# Designing a nanobody against a Chitinophagales anti-sigma factor

The target was an anti-sigma factor from a Chitinophagales bacterium, possibly one domain of the full protein.

Target sequence: MTKTITQDNLIRYIYNELSAEEASLIEEALKADWESKELYEQLLDSKSQLDKVALQPKKILIDTILAYSRDTAPMEHSL

Starting nanobody: EVQLLESGGGLVQPGGSLRLSCAASGRTSIIQAMGWFRQAPGKGREFVATINWDGSTTYYGDSVKGRFTISRDNSKNTAYLQMNSLRAEDTAVYYCAASTLPATPLTREDDYDYWGQGTQVTVSS

The predicted pose of the binder on its target:
């Protein structure tokens, strides 16, 4: 199976939306791939900021994180 | 970016008790679990205990189960290890560790990303 970790997979891992088998693969890949690890930590920081305004439904929070993490440009029309 | 500071080590008699503290500072938003390992002279690091950051789940090494209790206070970003019924074989440097992974049980050194400098616990009469 590929060693590539996607941002979507990491967000699903953070919110316990992966199977135990999938989660184990993510955990092992994070130990081996520093780039994926950095992305994961950025996502944890983002989640921590969003949890501070944590009246949002879980789905909306996940979608917000995906939109935010995909967009690094200051001029973005969608989230 | 995460820094861990252990305290509470020292000299204690067999059968005694000691409480270790580990304060986390810096980028604590990424911490998902904290744990303790120990290293006796001439040995590798041995898993002692781990706790999920939300406090819901704990795991213990077989050699300390029933004698040690791990706990945490998130308002202080601090984990504690209560060590009771201490024995000579508990003599070691105790290391605090933090992981960006939730505890499922995180019993291996490579499950942990951040480490303290260690605190000496000596059990001797």
């Amino acid at each position: 199976m590929t060693k590539t970790i996607t941002q979507d997979n990491l967000i699903r891992y953070i919110y316990n939306e992966l199977s135990a088998e999938e989660a184990s693969l993510i955990e092992e890949a994070l130990k081996a791939d520093w780039e994926s690890k950095e992305l994961y930590e950025q996502l944890l920081d983002s989640k921590s900021q969003l949890d501070k305004v944590a009246l949002q439904p879980k789905k909306i929070l996940i979608d917000t994180i995906l939109a935010y993490s995909r967009d690094t440009a200051p001029m973005e029309h969608s989230l | 970016e995460v820094q861990l500071l252990e305290s509470g080590g020292g000299l204690v008699q067999p059968g005694g008790s000691l409480r270790l503290s580990c304060a986390a500072s810096g980028r604590t938003s990424i911490i998902q679990a904290m744990g303790w390992f120990r290293q006796a002279p001439g040995k590798g690091r041995e898993f002692v205990a781990t706790i999920n950051w939300d406090g819901s789940t704990t795991y213990y090494g077989d050699s300390v189960k029933g004698r040690f209790t791990i706990s945490r206070d998130n308002s202080k970003n601090t984990a504690y290890l209560q060590m009771n019924s201490l024995r000579a074989e508990d003599t070691a440097v105790y290391y605090c560790a933090a992981s960006t992974l939730p505890a499922t049980p995180l019993t291996r050194e490579d499950d942990y990303d951040y480490w303290g400098q260690g605190t000496q616990v000596t059990v001797s009469s």

The site was a helical surface where the target's Y13, Y40 and L44 lay among acidic E27, E41 and D45 and basic K31 and K37. The nanobody engaged it through CDR1 and CDR3. Numbering runs sequentially along each chain, without an antibody scheme.

All structures and outcomes here were computed, and none was checked by experiment. Each trial made substitutions in the incumbent, the best design so far, and was compared with it.

## Trial 1: T100W and D111E

In CDR3, T100 lay against the target's K37, Y40 and E41, hydrogen-bonding to K37 and, through its backbone, to Y40. D111 formed a salt bridge with target K31. Together, T100W and D111E were predicted to be severely damaging. No reliable pose emerged. Tryptophan may have been too bulky, although its effect was not isolated.

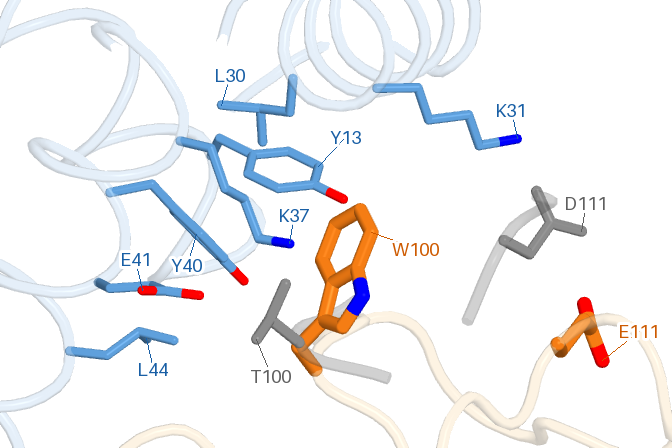
T100W and D111E near target K31, K37, Y40 and E41, with old side chains gray, new ones orange and target residues blue. Dashes in these pictures mark polar contacts in a single prediction; only those that persist from model to model count as bonds in the text.

## Trial 2: P102F and L106G

P102F replaced a CDR3 proline resting on target Y13, while L106G removed a side chain with no lasting target contact. The pair was predicted to be tolerated, with little change, and the incumbent stayed. F102 touched target Y13, I14 and L44 and made a backbone hydrogen bond to Y13. Contacts lost by the binder's Q32 and T100 may have offset these gains.

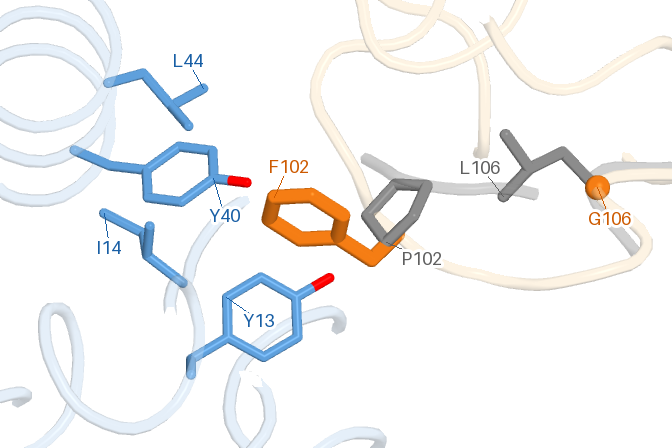
P102F and L106G, shown with target Y13, I14, Y40 and L44.

## Trial 3: P102F and R108S

P102F again replaced the proline on target Y13, now alongside R108S, which removed a CDR3 positive charge near target K31. This design ranked about the same and was not adopted. F102 reached target Y13, I14 and N16, and neighboring loop residues gained hydrogen bonds to E27, but binder L101 left Y13. Relieving the apparent charge repulsion brought no evident net benefit.

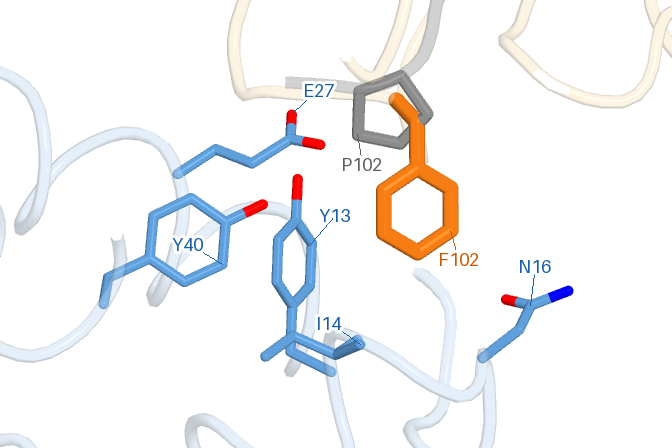
P102F with target Y13, I14, N16 and E27.

## Trial 4: R27Y and T100W

R27Y replaced a CDR1 arginine that formed salt bridges with target E41 and D45. T100W replaced the threonine against target K37, Y40 and E41. The combination was predicted to weaken binding greatly, and it could not be placed with confidence. A second failure involving tryptophan suggested crowding at position 100, though the tyrosine could also have contributed.

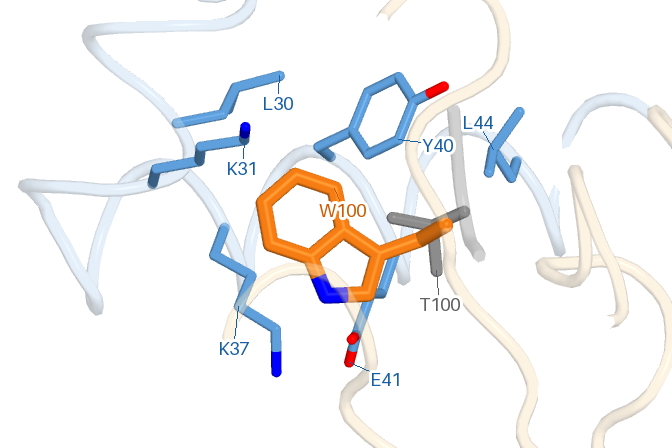
T100W amid target K37, Y40, E41 and L44.

## Trial 5: S29H

S29 in CDR1 hydrogen-bonded to target D45. On its own, S29H ranked worse. The modelled complex was too uncertain to interpret, but a histidine ring may simply have needed more room than this position offered.

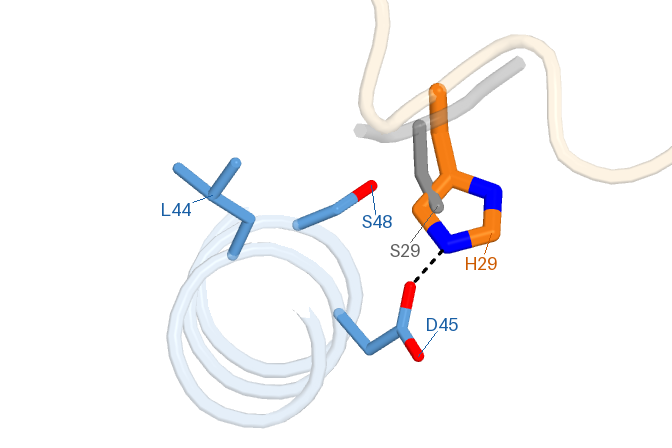
S29H beside target L44, D45 and S48.

## Trial 6: A103R

A103 in CDR3 had no consistent contact with the target. A103R was predicted to improve binding, and this design became the incumbent. The arginine lay against target E27 and formed a salt bridge with it. That new charge pair probably outweighed losses elsewhere, including the bridge from binder D111 to target K31.

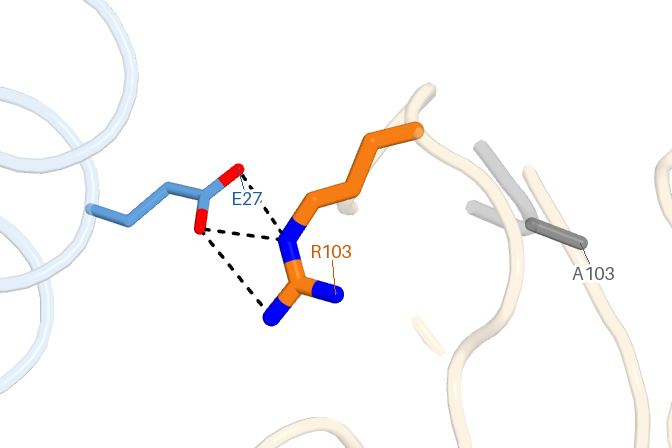
A103R and target E27, with the old binder laid onto the new pose.

## Trial 7: R103N

R103N exchanged the arginine paired with target E27 for a shorter, neutral residue. It was predicted to diminish binding, so arginine stayed. N103 only grazed target Y13, N16 and E27. Binder D111 recovered its bridge to target K31, but apparently this could not compensate for the lost reach and charge.

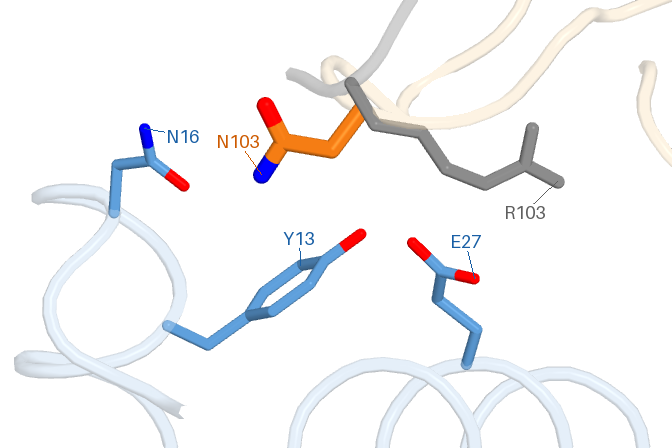
R103N near target Y13, N16 and E27.

## Trial 8: S29D and I30G

In CDR1, S29D replaced the serine bonded to target D45, and I30G removed a side chain resting on target E41 and L44. The variant ranked worse and gave no dependable pose. Either an acid beside D45 or the loss of nonpolar contact could have been responsible.

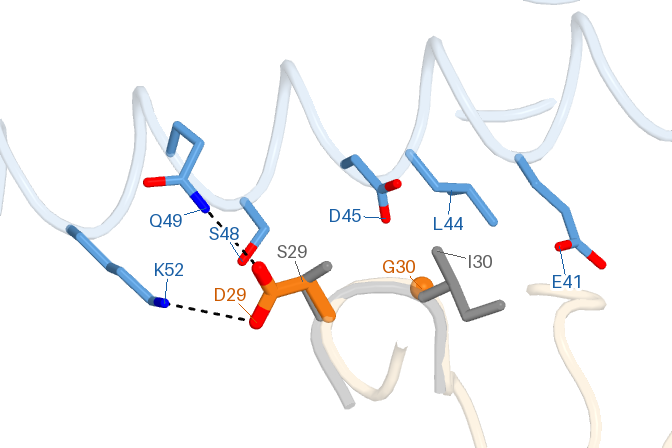
S29D and I30G facing target E41, L44, D45 and S48.

## Trial 9: S29G and D113F

S29G removed the CDR1 hydroxyl bonded to target D45, while D113F replaced a CDR3 aspartate that bridged to target K37. The pair was predicted to be advantageous, and both were carried forward. G29 merely brushed target S48, whereas F113 settled against target L30, K31 and K37. Lysines have long hydrocarbon stems, so these residues could plausibly offer an aromatic ring a nonpolar bed. The glycine's share of the gain was unknown.

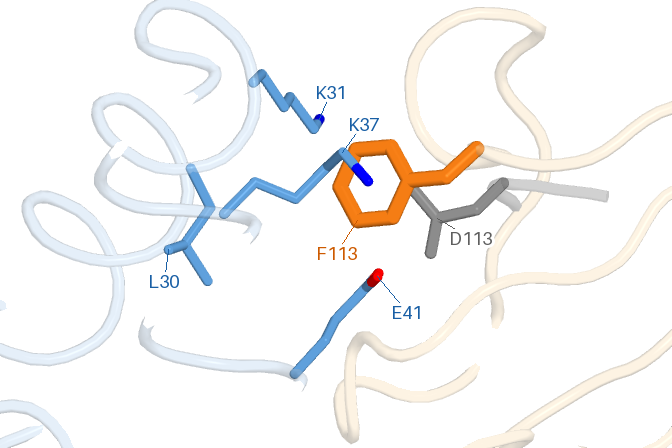
D113F with target L30, K31 and K37.

## Trial 10: T100D and D110E

T100 now touched and hydrogen-bonded to target E41, keeping its backbone bond to Y40. D110, also in CDR3, bridged to target K31. T100D with D110E was predicted to impair binding severely. D100 gained a salt bridge to target K37 but sat near the negative E41. E110 scarcely reached target K31, and binder D111 also lost its bridge there. Both repulsion and the broken charge pairs probably mattered.

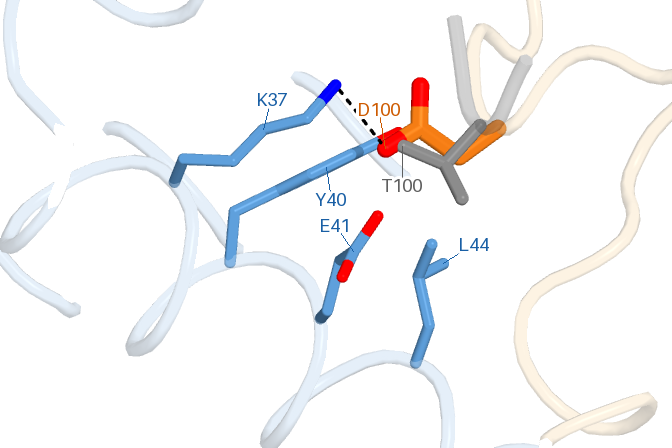
T100D among target K37, Y40, E41 and L44.

## Trial 11: T100I and P102F

T100I replaced the threonine bonded to target E41, and P102F the proline on target Y13. Together they were predicted to boost binding, giving a new incumbent. I100 lay against target Y40 and E41 and retained the backbone bond to Y40. F102 contacted target Y13, I14 and L44, with a backbone bond to Y13.

Isoleucine is branched like threonine but nonpolar, which probably suited the ring of Y40. The earlier neutral results with P102F hinted that I100 mattered, but neither substitution was tested alone.

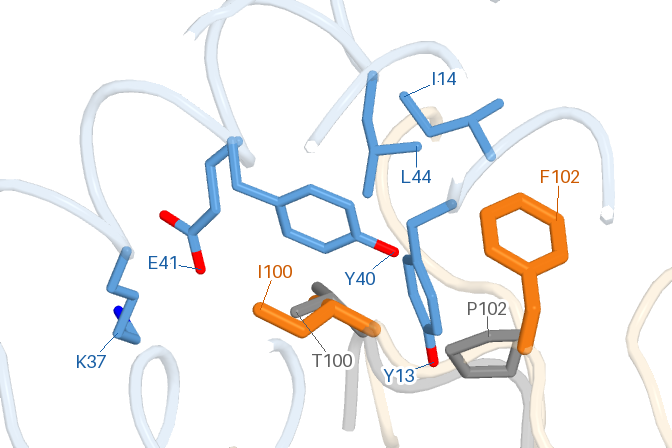
T100I and P102F against target Y13, I14, Y40, E41 and L44.

## Trial 12: R27Y and I100N

R27Y replaced the arginine bridging to target E41 and D45, and I100N the isoleucine against target Y40 and E41. This variant ranked far worse. Y27 touched only target D45, while N100 kept its Y40 contacts and hydrogen-bonded to E41. That bond may have been a poor trade for nonpolar surface, or the rigid tyrosine may have fitted badly.

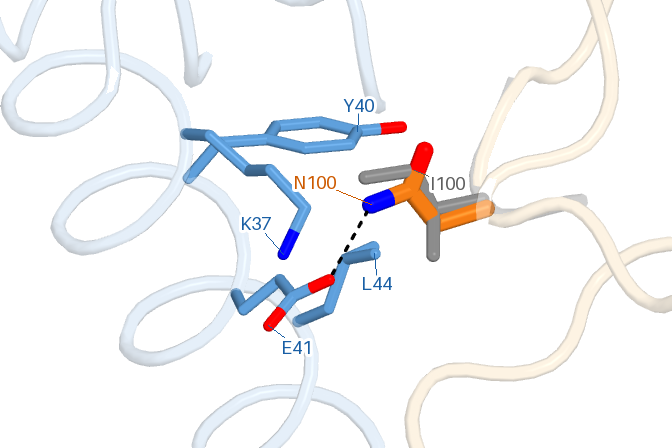
I100N beside target K37, Y40, E41 and L44.

## Trial 13: R103Q and Y114L

R103Q neutralized the partner of target E27. Y114L removed a CDR3 tyrosine that hydrogen-bonded to target K37 and E41. Binding was predicted to weaken sharply, and no trustworthy pose was found. Losing the charge had already been costly in trial 7, and leucine's lack of a hydroxyl may have added to the harm.

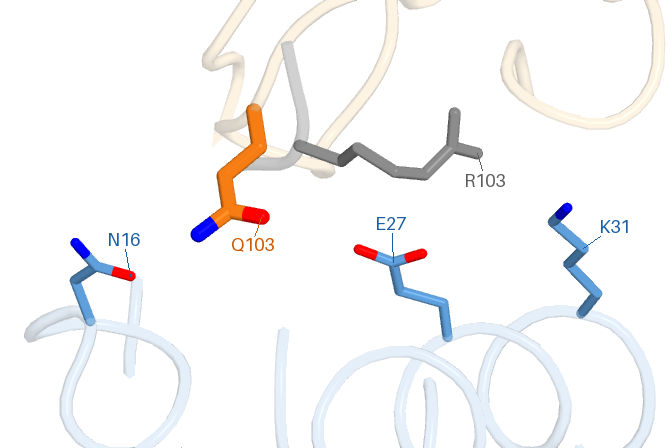
R103Q near target N16, E27 and K31, with the variant laid onto the earlier design's pose.

## Trial 14: R27M and F102M

R27M replaced the arginine bridging to target E41 and D45, and F102M the ring against target Y13, I14 and L44. The design ranked better and took over as incumbent. M27 rested on target D45. M102 kept the Y13 and I14 contacts and the backbone bond, but lost L44.

The contacts did not explain the gain, though flexible methionines may have fitted more easily. The R27 salt bridges were evidently dispensable here, so their loss alone was an unlikely explanation for trials 4 and 12.

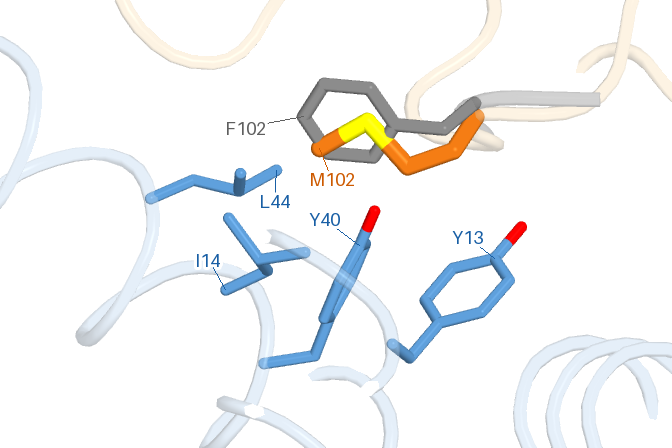
F102M with target Y13, I14, Y40 and L44.

## Trial 15: R103K and D110N

R103 bridged to target E27 while lying near K31, and D110 bridged to that lysine. R103K and D110N were jointly predicted to be damaging. K103 still touched E27, and N110 touched K31 and bonded to it through the backbone, but neither formed a salt bridge. Positive charge alone may therefore have been insufficient at 103, although the neutralized aspartate could equally have caused the decline.

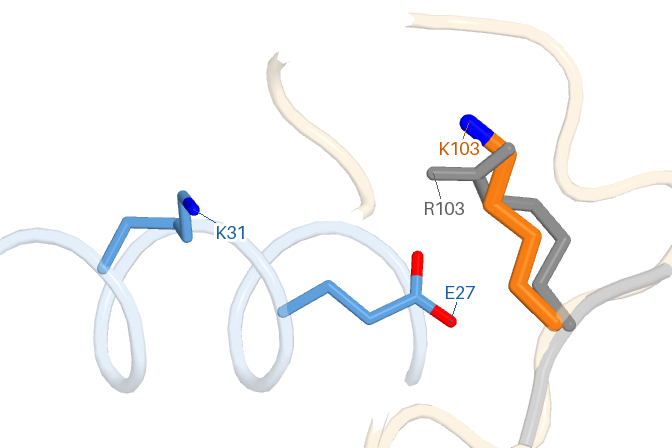
R103K near target E27 and K31.

## Trial 16: I30E

The binder's I30 lay across target E41, L44 and D45. I30E was predicted to impair binding and was discarded. The glutamate still touched E41 and L44 but brought its negative charge close to E41. This acidic patch, with a leucine within it, apparently preferred a nonpolar partner.

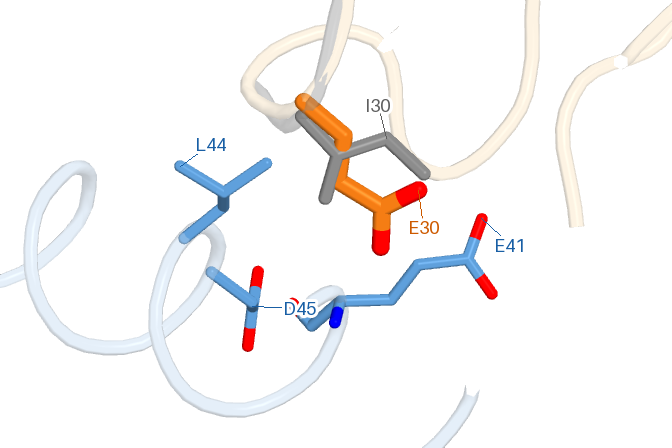
I30E facing target E41, L44 and D45.

## Trial 17: F113E

F113E replaced the ring nestled against target L30, K31 and K37. The predicted result was a large loss of binding strength. E113 formed a salt bridge with K37 but lost the L30 and K31 contacts. The pose shifted, and binder Y114 lost its hydrogen bond to target K37. Nonpolar coverage thus seemed worth more here than a charge pair, consistent with trial 9.

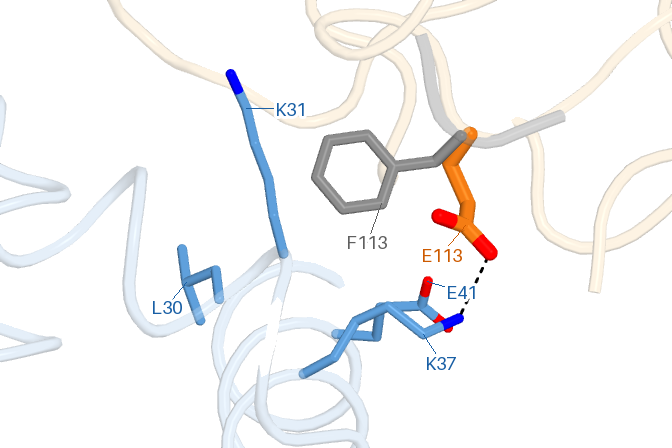
F113E with target L30, K31, K37 and E41.

## What the target wanted from a binder

The best design came from trial 14 and carried R27M, S29G, T100I, P102M, A103R and D113F. It ranked far better than the start, with a confidently predicted interface.

Final nanobody: EVQLLESGGGLVQPGGSLRLSCAASGMTGIIQAMGWFRQAPGKGREFVATINWDGSTTYYGDSVKGRFTISRDNSKNTAYLQMNSLRAEDTAVYYCAASILMRTPLTREDDYFYWGQGTQVTVSS

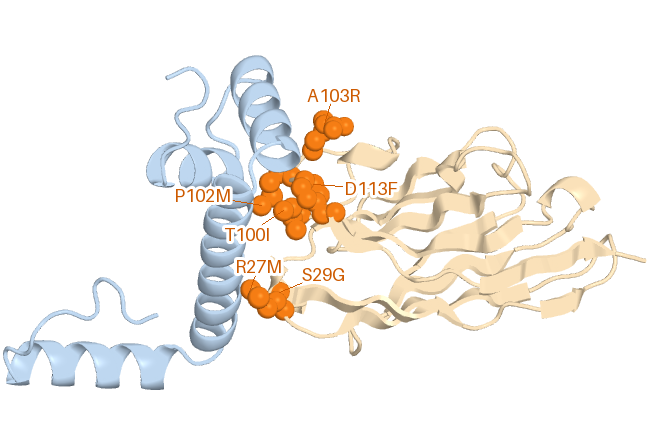
The final complex, with the target pale blue, the binder pale orange and side chains differing from the start as orange spheres.

The predictions favored nonpolar side chains across much of the site: binder I30 over target E41, L44 and D45, I100 against Y40, M102 against Y13 and I14, and F113 across L30 and the lysines. Methionine at 27 and glycine at 29 also suited the binder, though each arrived with another substitution.

They also favored particular polar contacts: binder R103 paired with target E27, D110 and D111 with K31, and Y114 hydrogen-bonded to K37 and E41. Single substitutions supported I30, R103 and F113 most directly.

The predictions disfavored histidine at binder position 29, glutamate at 30 or 113, and asparagine at 103. Less certainly, they argued against tryptophan, aspartate or asparagine at 100, tyrosine at 27, and other replacements for R103, D110 or Y114. Above all, they cautioned against trading a well-seated nonpolar side chain for a salt bridge merely because an opposite charge lay nearby.